What can a binder do with an arginine that sits among tyrosines and greasy side chains, ready to pair with an acid, lie against a ring or accept a partner from a helix end? That arginine marks one end of the site on this target, a terpene synthase metal-binding domain-containing protein from rosids. At the other end lie acidic residues, of the kind that hold metal ions in terpene synthases.

Target sequence: MLQLLHRKELSEICRWWKDLDFQKKLPYARDRVVEDYFWILGVYFEPQYSLGRKILTKVIAMTSIMDDTYDSYATYDELVPYTNAIERWDIKCIDQLPKYMKLNYKALLDVYEEMEQLMAKDGRQYRVEYAKNAMIQVAQSFLMEAKWTLQNYKPSFEEFKANAL

Starting binder, a 67-residue minibinder: QSEKDREFMEEFDRKLQKLMKEVLEKFEEYIEENGDDDDEEILKKLYRLLQMIRLIAIVMAIFQKNN

The predicted pose of the binder on its target:
């Protein structure tokens, strides 16, 4: 029964989120993991996509924390080394980050490492580089938006579009 | 490393980015013809949504088997 599979998937995702303990350690982060799961379930619900659904939910949850970090909480001076760490994609960068950013940076890297391990079973782990590159581009786009906000600069329509894509 | 995987992912992402640009262009034309000056916030939300869709689509492509 699909209902039992989906309940198990959600239970595992909620346990993952609880173990991260972001509600206490990242006070600005909203708990949206259940909503994220149901959104991904709307993308595809069939049993063969179970691993993809779980990974996608985690990726969306990390992207939501990144969005809140760039948009609302972090100072620009904090965001520069954070974006550099994401660009380098190397756990050794964690020492350069404020304590609260160490937590979300490590969680992000761990999700992508899990994806690599799952894909390595069929020799597809090298595809994960494209997901990392896409995430890097999102972080770079968010940093530029943060810079425009700091400078009180209103980009032209073409500048905004070029940054987003 | 598999050359097939590299070709698949690069072609997929190229087509995805082209589609995203086409969607944006059509929405921009609509705004110029029918929108007002307050539609900038809607465009920003659309761009954020398209960035998310690209992330989702790439992950889905990673999990798709070659058969």
């Amino acid at each position: 029964m699909l209902q039992l599979l989906h309940r198990k998937e959600l239970s595992e995702i909620c346990r993952w989120w609880k173990d991260l303990d972001f509600q206490k350690k990242l006070p600005y982060a909203r708990d949206r993991v259940v909503e994220d799961y149901f959104w991904i379930l709307g993308v595809y619900f069939e049993p063969q996509y179970s691993l993809g659904r779980k990974i996608l939910t985690k990726v969306i949850a990390m992207t939501s924390i990144m969005d809140d970090t760039y948009d609302s909480y972090a100072t620009y001076d904090e965001l520069v080394p954070y974006t550099n760490a994401i660009e380098r994609w190397d756990i050794k960068c964690i020492d350069q980050l404020p304590k609260y950013m160490k937590l979300n940076y490590k969680a992000l890297l761990d999700v992508y490492e899990e994806m690599e391990q799952l894909m390595a079973k069929d020799g597809r782990q090298y595809r994960v580089e494209y997901a990392k590159n896409a995430m890097i581009q999102v972080a770079q786009s968010f940093l530029m938006e943060a810079k425009w906000t700091l400078q009180n600069y209103k980009p032209s329509f073409e500048e905004f579009k070029a940054n987003a894509l | 490393q598999s050359e097939k995987d590299r070709e698949f992912m690069e072609e997929f992402d190229r087509k995805l980015q082209k589609l995203m640009k086409e969607v944006l262009e059509k929405f921009e034309e609509y705004i110029e013809e029918n929108g007002d000056d307050d539609d900038e916030e809607i465009l920003k939300k659309l761009y954020r949504l398209l960035q998310m869709i690209r992330l989702i689509a790439i992950v889905m492509a990673i999990f798709q088997k070659n058969n």

No measured affinities support anything here: structures and binding outcomes alike are computed predictions.

The arginine is the target's Arg127. In the starting model, the binder's first helix reaches it through Asp5, Phe8 and Met9, and the end of the second helix reaches it through Ile62 and nearby backbone. Further back along helix 2, the binder's Arg48 pairs with the target's Asp67 and Glu145, while Phe63 enters a greasy pocket. Each mutant below is compared with the incumbent, the best design so far.

Problem: Glu40 to Arg reverses a charge near the start of the binder's helix 2. Does the rim of the site care?

Solution: Predicted binding is essentially unchanged, so the incumbent keeps Glu40. The glutamate forms a salt bridge with the target's Lys154. The arginine gives that up, but hydrogen-bonds to the backbone of the target's Pro155 and packs against Phe157. These new contacts may offset the lost charge pair.

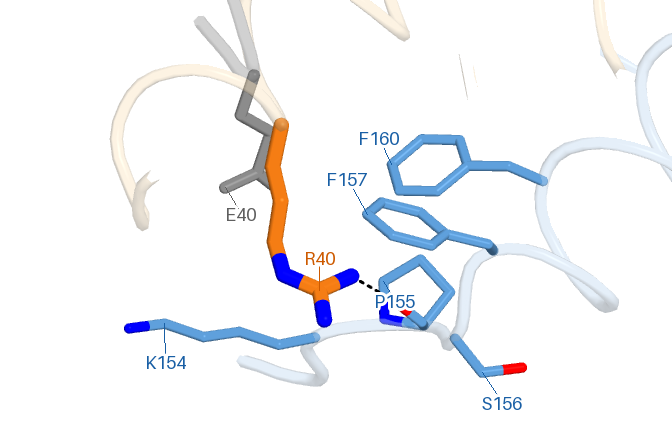
Glu40 to Arg, with the target's Lys154, Pro155, Ser156, Phe157 and Phe160; the old side chain is gray, the new one orange and the target blue. Each close-up shows one of several predicted models, with close polar atoms joined by dashes; a bond that most other predictions lack is treated as absent in the text.

Problem: Three edits come together: Leu24 to Tyr and Glu28 to Lys on helix 1, and Tyr47 to Phe on helix 2. What does the trio do?

Solution: By the model, this mutant is about as likely to bind as before, and none of its edits is kept. Tyr24 moves from the target's Leu165 to Lys161. Lys28 loses Glu28's salt bridge with Lys161, which the binder's Glu25 picks up. Phe47 still packs on Phe160, Lys161 and Ala164, so the hydroxyl of Tyr47 seems dispensable here.

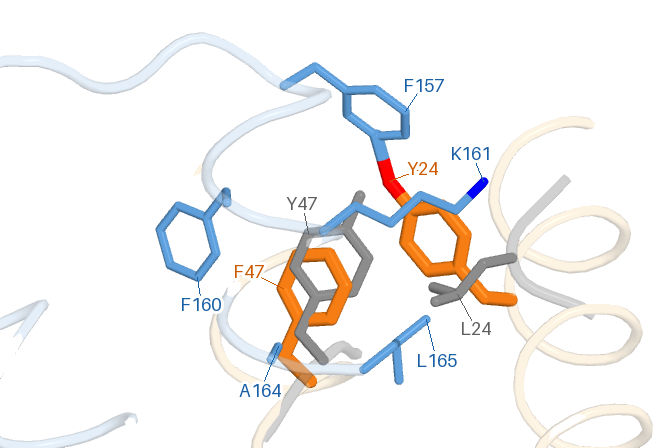
Tyr47 to Phe and Leu24 to Tyr, beside the target's Phe157, Phe160, Lys161, Ala164 and Leu165.

Problem: The next mutant combines Leu24 to Met, Arg48 to Asp and Val59 to Ala. Can the binder afford an acid at position 48?

Solution: Predicted affinity hardly moves, and the incumbent stands. Asp48 loses Arg48's salt bridges and faces a like charge on the target's Asp67. However, the binder's Lys44 now pairs with both Asp67 and Glu145, which may make up for the loss. Met24 touches Phe160, Lys161 and Leu165, and Ala59 still packs on Leu56.

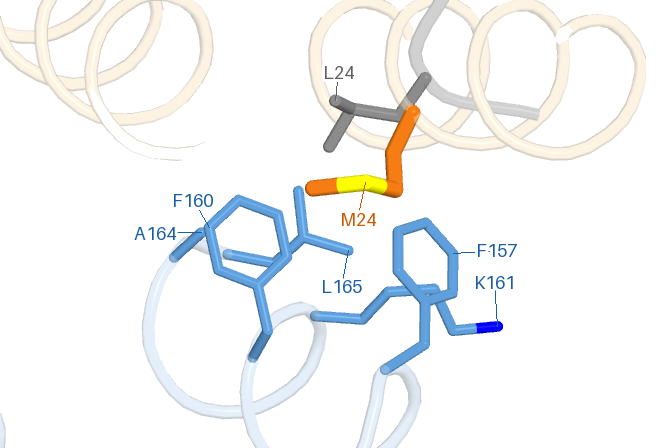
Leu24 to Met, with the target's Phe157, Phe160, Lys161, Ala164 and Leu165.

Problem: Arg48 to His, Ile58 to Phe and Ile62 to Tyr place three rings along helix 2. Is there room for them?

Solution: Predicted binding is greatly reduced, and the incumbent is retained. In the incumbent, Ile58 packs on the target's Tyr130 and Ala131, while Ile62 lies against Met115, Met119, Arg127, Val128 and Ala131. The model cannot place this mutant reliably, so its new contacts cannot be read. Extra bulk on a close-packed face is a possible cause, but the three edits cannot be separated.

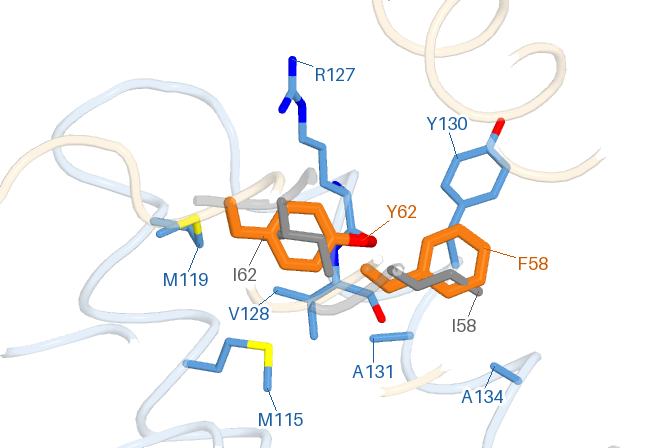
Ile62 to Tyr and Ile58 to Phe, near the target's Met115, Met119, Arg127, Val128, Tyr130, Ala131 and Ala134.

Problem: Ile62 to Lys is tried alone, near the end of helix 2. What happens when a charge replaces a greasy side chain?

Solution: Predicted affinity decreases sharply, and Ile62 stays. Again the model gives no dependable placement for the mutant. Since this is a single edit, the loss belongs to position 62. The likely reason is that lysine brings a positive charge to a spot lined by the target's methionines and by Arg127, which is itself positive.

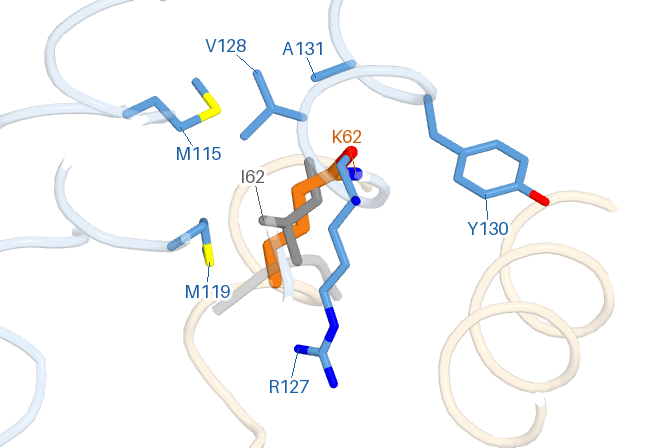
Ile62 to Lys, with the target's Met115, Met119, Arg127, Val128, Tyr130 and Ala131.

Problem: Met9 to Lys and Glu28 to Asn alter helix 1, while Arg48 to Gln removes a charge from helix 2. Can polar side chains take over?

Solution: This mutant is less likely to bind, by the model, and all three edits are dropped. Lys9 keeps the target's Tyr130 but loses Arg127. Asn28 has no lasting contact, and Gln48 only grazes Glu145 and Phe160. The binder's Asp5 also loses its salt bridge with Arg127. Fewer charge pairs may explain the decline, though no single edit can be blamed.

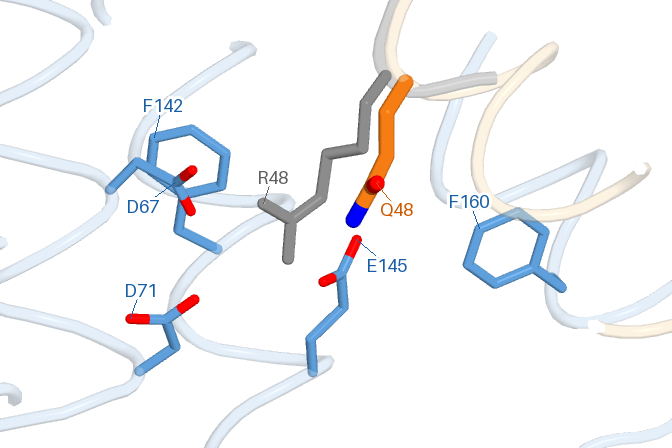
Arg48 to Gln, with the target's Asp67, Asp71, Phe142, Glu145 and Phe160.

Problem: Glu10 to Lys and Glu28 to Gln sit on helix 1; Phe63 to His lies at the end of helix 2. How does the set fare?

Solution: Predicted binding falls by a wide margin, and the incumbent remains. Lys10 still packs on the target's Tyr130 but loses a hydrogen bond to it. Gln28 gives up the salt bridge with Lys161. His63 keeps Gly52, Ile55, Met115 and Met119, but loses Leu51 and a backbone hydrogen bond to Arg124. A more polar ring may suit this greasy pocket poorly, but the edits are confounded.

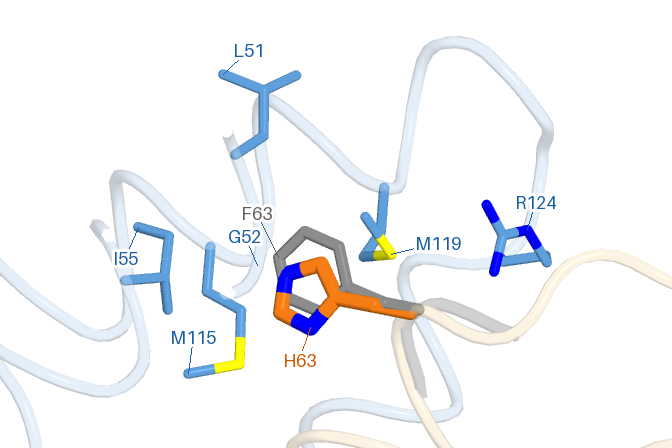
Phe63 to His, with the target's Leu51, Gly52, Ile55, Met115, Met119 and Arg124.

Problem: Phe8 to Tyr adds one hydroxyl to helix 1. Does it find a use?

Solution: Predicted binding is level with the incumbent, which keeps Phe8. Both rings pack on the target's Arg127, and the hydroxyl gains no recorded partner. The shared aromatic ring probably accounts for the tie.

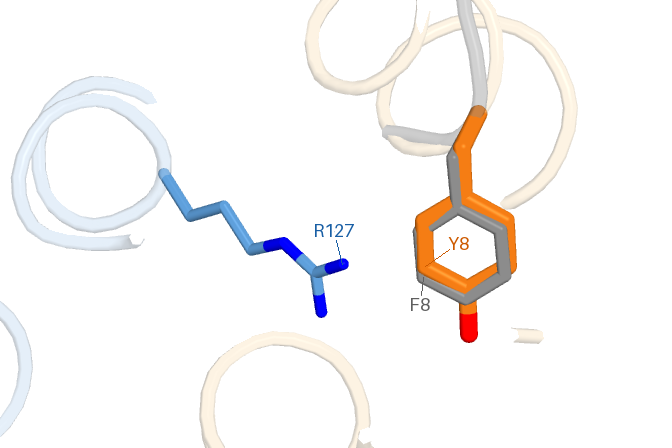
Phe8 to Tyr, beside the target's Arg127.

Problem: Phe63 to Leu keeps the end of helix 2 greasy but removes the ring. Is greasiness enough?

Solution: Predicted affinity decreases, so Phe63 stays. The phenylalanine packs on the target's Leu51, Gly52, Ile55, Met115 and Met119; leucine keeps only Gly52 and Met119, and the backbone hydrogen bond to Arg124 goes too. As the only edit, it points to the side chain at 63: leucine is probably too small to fill the pocket.

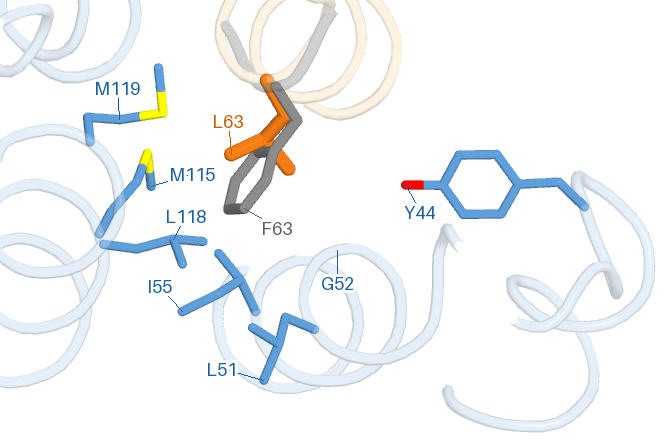
Phe63 to Leu, with the target's Tyr44, Leu51, Gly52, Ile55, Met115, Leu118 and Met119.

Problem: Ile62 to Val trims a single carbon from helix 2. Does the slimmer side chain still serve?

Solution: Predicted binding is improved, and Val62 joins the incumbent. It keeps the target's Met115, Met119, Arg127 and Val128 while losing Ala131 and one of two backbone hydrogen bonds, the one to Arg127. The contact list is therefore shorter and does not explain the gain. A slightly easier fit for a smaller side chain is only a guess.

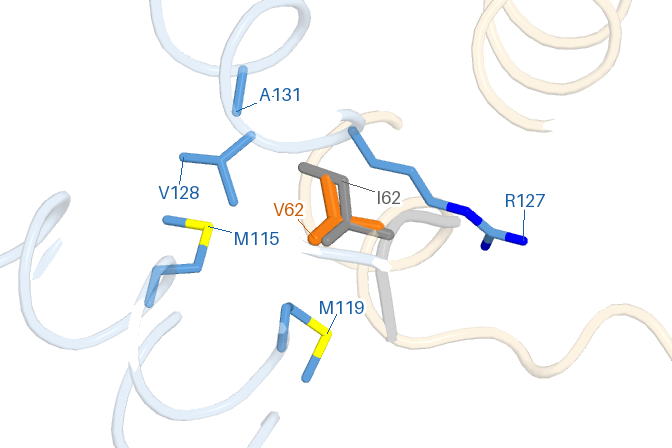
Ile62 to Val, with the target's Met115, Met119, Arg127, Val128 and Ala131.

Problem: Lys44 to Ile exchanges a charge for a greasy side chain on helix 2. Which does the target prefer?

Solution: The model sees no real difference, and the incumbent keeps Lys44. Both side chains pack on the target's Phe160. That shared contact may be why the swap matters little.

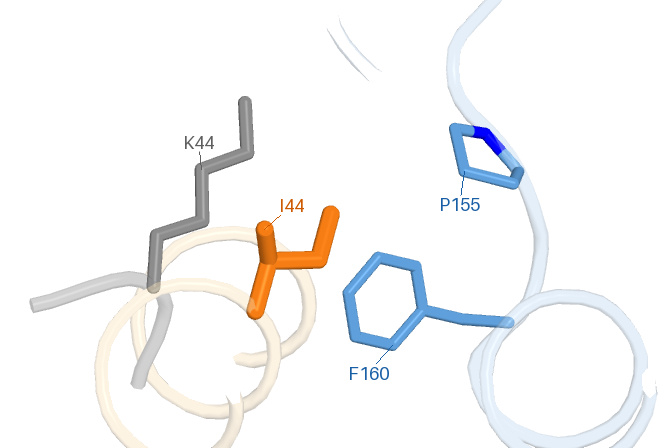
Lys44 to Ile, with the target's Pro155 and Phe160.

Problem: Tyr47 to Lys puts a flexible positive charge in place of a ring, midway along helix 2. Is that a fair trade?

Solution: This mutant is more likely to bind, by the model, and Lys47 is carried forward with Val62. Tyr47 packs on the target's Phe157, Phe160, Lys161 and Ala164. Lys47 keeps Phe160 and Ala164, hydrogen-bonds to Ser141 and forms a salt bridge with Glu145. Pairing with that acid is the likeliest source of the gain.

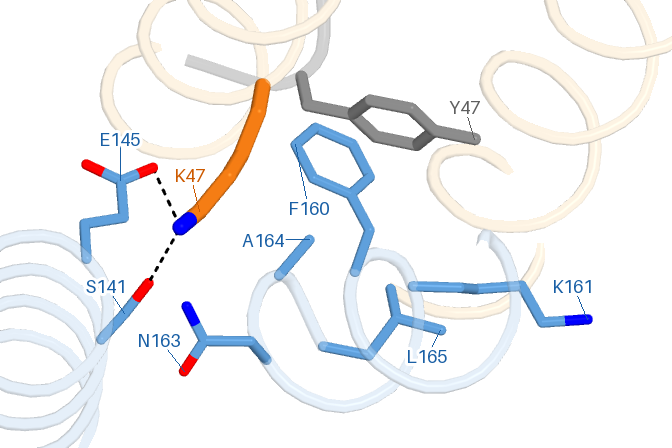
Tyr47 to Lys, with the target's Ser141, Glu145, Phe160, Lys161, Asn163, Ala164 and Leu165.

Problem: Lys44 to Arg changes one positive side chain for another. Does the larger one do better?

Solution: Predicted affinity holds steady, and Lys44 remains. In the current incumbent, Lys44 forms a salt bridge with the target's Asp71, and Arg44 forms the same one. Equal charge probably gives an equal result.

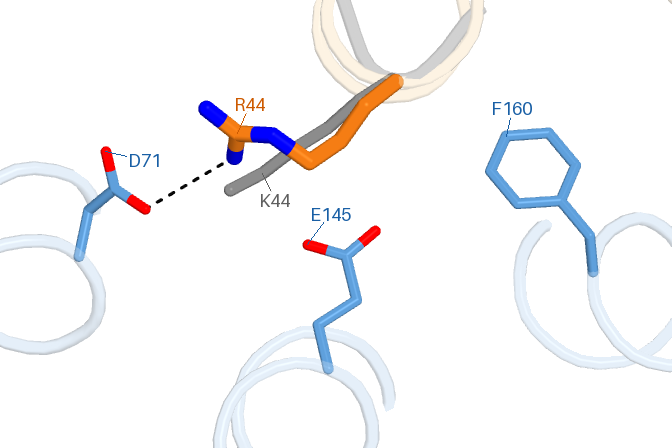
Lys44 to Arg, with the target's Asp71, Glu145 and Phe160.

Problem: Arg6 to Met makes a charged position on helix 1 greasy. Does it gain a foothold?

Solution: Predicted binding is practically unaltered, and Arg6 is kept. The arginine makes only faint contact with the target's Tyr130, whereas methionine packs against it. Elsewhere, Met52 loses the target's Ile60 and Ile56 loses Ile40, which may cancel the local gain.

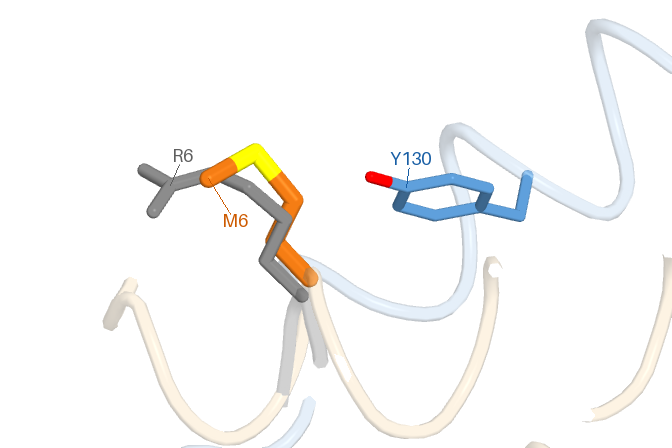
Arg6 to Met, beside the target's Tyr130.

Problem: Lys21 to Asn shortens a side chain on helix 1 and removes its charge. Does the edge of the site notice?

Solution: By the model, binding is no more and no less likely, and the incumbent holds. Lys21 packs on the target's Lys161 and Leu165. Asn21 does too, and adds a hydrogen bond to Lys161. That extra bond brings no predicted benefit, and the contacts do not show why.

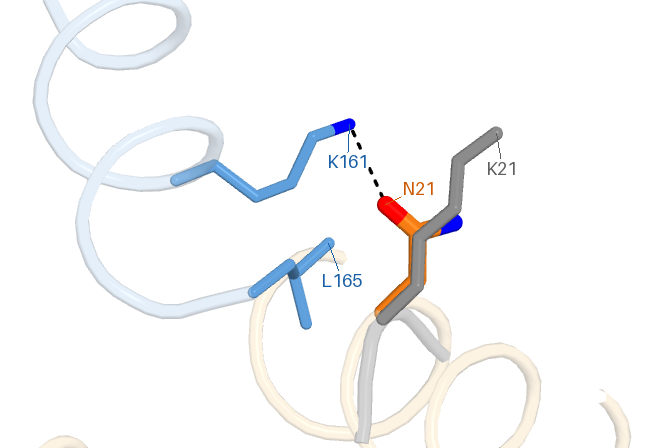
Lys21 to Asn, with the target's Lys161 and Leu165.

Problem: Met20 to Leu swaps one greasy side chain for another on helix 1. Does its shape matter?

Solution: Predicted binding stays where it was, and so does Met20. Either side chain packs on the target's Leu165, so similar greasiness seems sufficient.

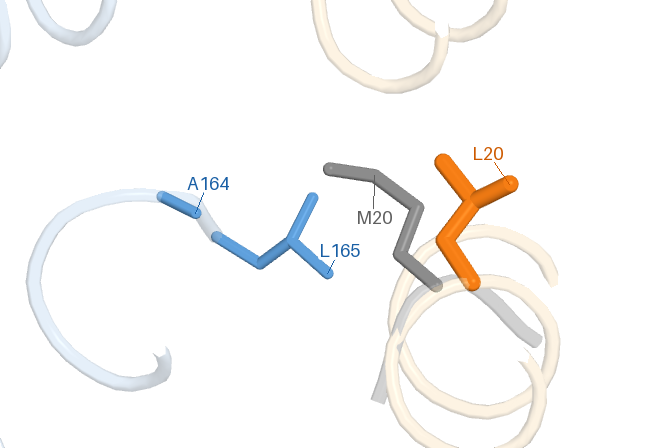
Met20 to Leu, with the target's Ala164 and Leu165.

Problem: Ile56 to Val repeats, elsewhere on helix 2, the trim already seen at position 62. Does it have the same effect?

Solution: No shift in predicted affinity stands out, and Ile56 stays. Valine keeps the target's Leu56 and Ile60 but loses Ile40. The two retained greasy contacts may be enough to hold the result level.

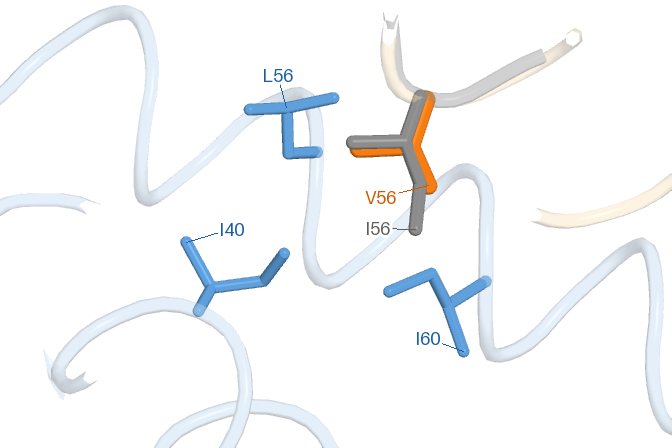
Ile56 to Val, with the target's Ile40, Leu56 and Ile60.

Problem: Glu40 to Asp keeps the acid but shortens it. Is the reach still adequate?

Solution: Predicted binding is unchanged to any meaningful degree, and Glu40 remains. Both acids form a salt bridge with the target's Lys154, so the preserved charge pair plausibly explains the tie.

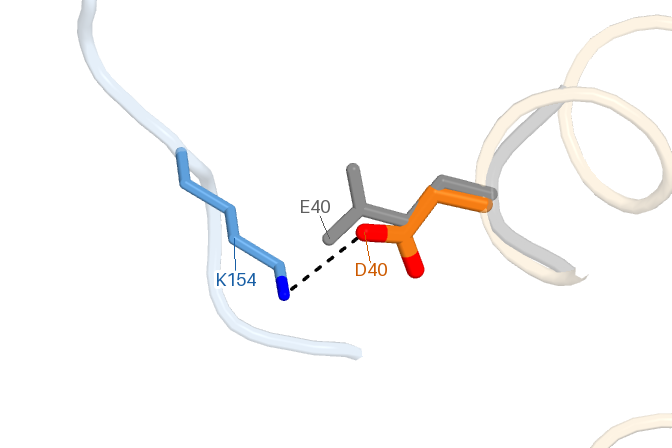
Glu40 to Asp, beside the target's Lys154.

Problem: Ser2 to Glu and Met9 to Phe change helix 1, while Arg48 to Lys changes helix 2. What do they achieve together?

Solution: Predicted affinity increases, and all three edits enter the incumbent. Glu2 packs on the target's Tyr126, which Ser2 hardly reaches, and Asp5 now hydrogen-bonds to that tyrosine. Phe9 keeps Arg127 and Tyr130. Lys48 keeps its salt bridges with Asp67 and Asp71 but drops the one with Glu145. The added contacts at Tyr126 may help, but the gain cannot be assigned to any one edit.

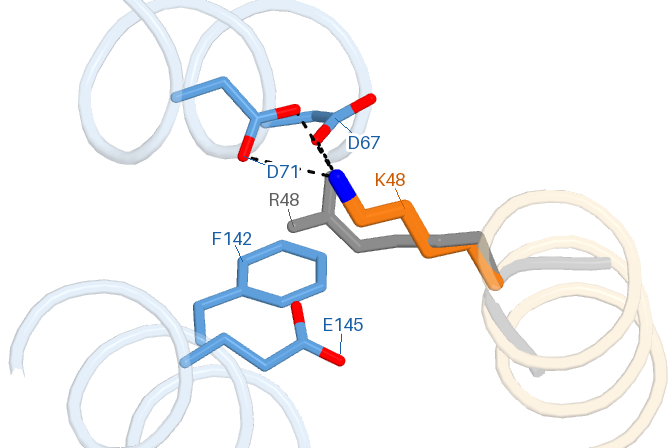
Arg48 to Lys, with the target's Asp67, Asp71, Phe142 and Glu145.

This last mutant is the overall best, with a predicted affinity far above the starting design's. It carries Glu2, Phe9, Lys47, Lys48 and Val62.

Final binder: QEEKDREFFEEFDRKLQKLMKEVLEKFEEYIEENGDDDDEEILKKLKKLLQMIRLIAIVMAVFQKNN

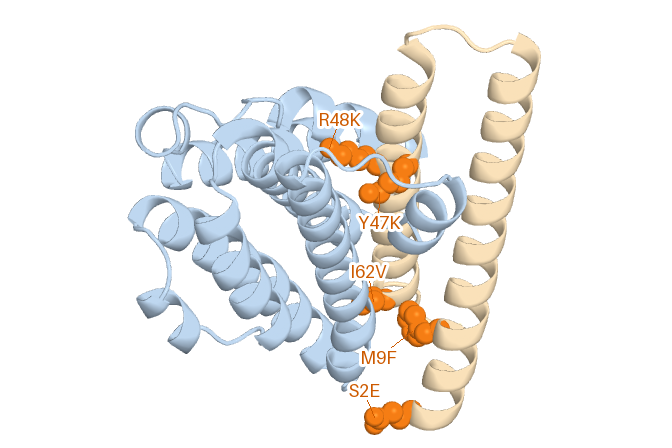
The whole final complex, target pale blue and binder pale orange, with side chains that differ from the start as orange spheres.

What, then, does this target want from a binder? The predictions favor a greasy end to helix 2. Position 63 needs a large, greasy ring: leucine alone is worse, and histidine appears in a mutant that fares far worse. Position 62 favors a compact, branched, greasy side chain, with valine ahead of isoleucine. Lysine is strongly disfavored there, and tyrosine is suspect, though it was tried only in company.

Midway along helix 2, the target's acids favor positive charge. Lysine at 47 has the clearest support, pairing with Glu145. Lysine at 48 pairs with Asp67 and Asp71 in the best design, but its own share of the gain is unknown. Aspartate there is tolerated in one mixed mutant, perhaps because Lys44 covers for it.

On helix 1, Asp5 and a greasy residue at 9 suit Arg127 and its tyrosine neighbors, with the benefit of Phe9 still unproven on its own. Positions 6, 8, 20, 21, 40, 44 and 56 tolerate the single swaps tried, so they look like poor places to seek large gains. The main things to avoid are charge at 62 and a lost ring at 63.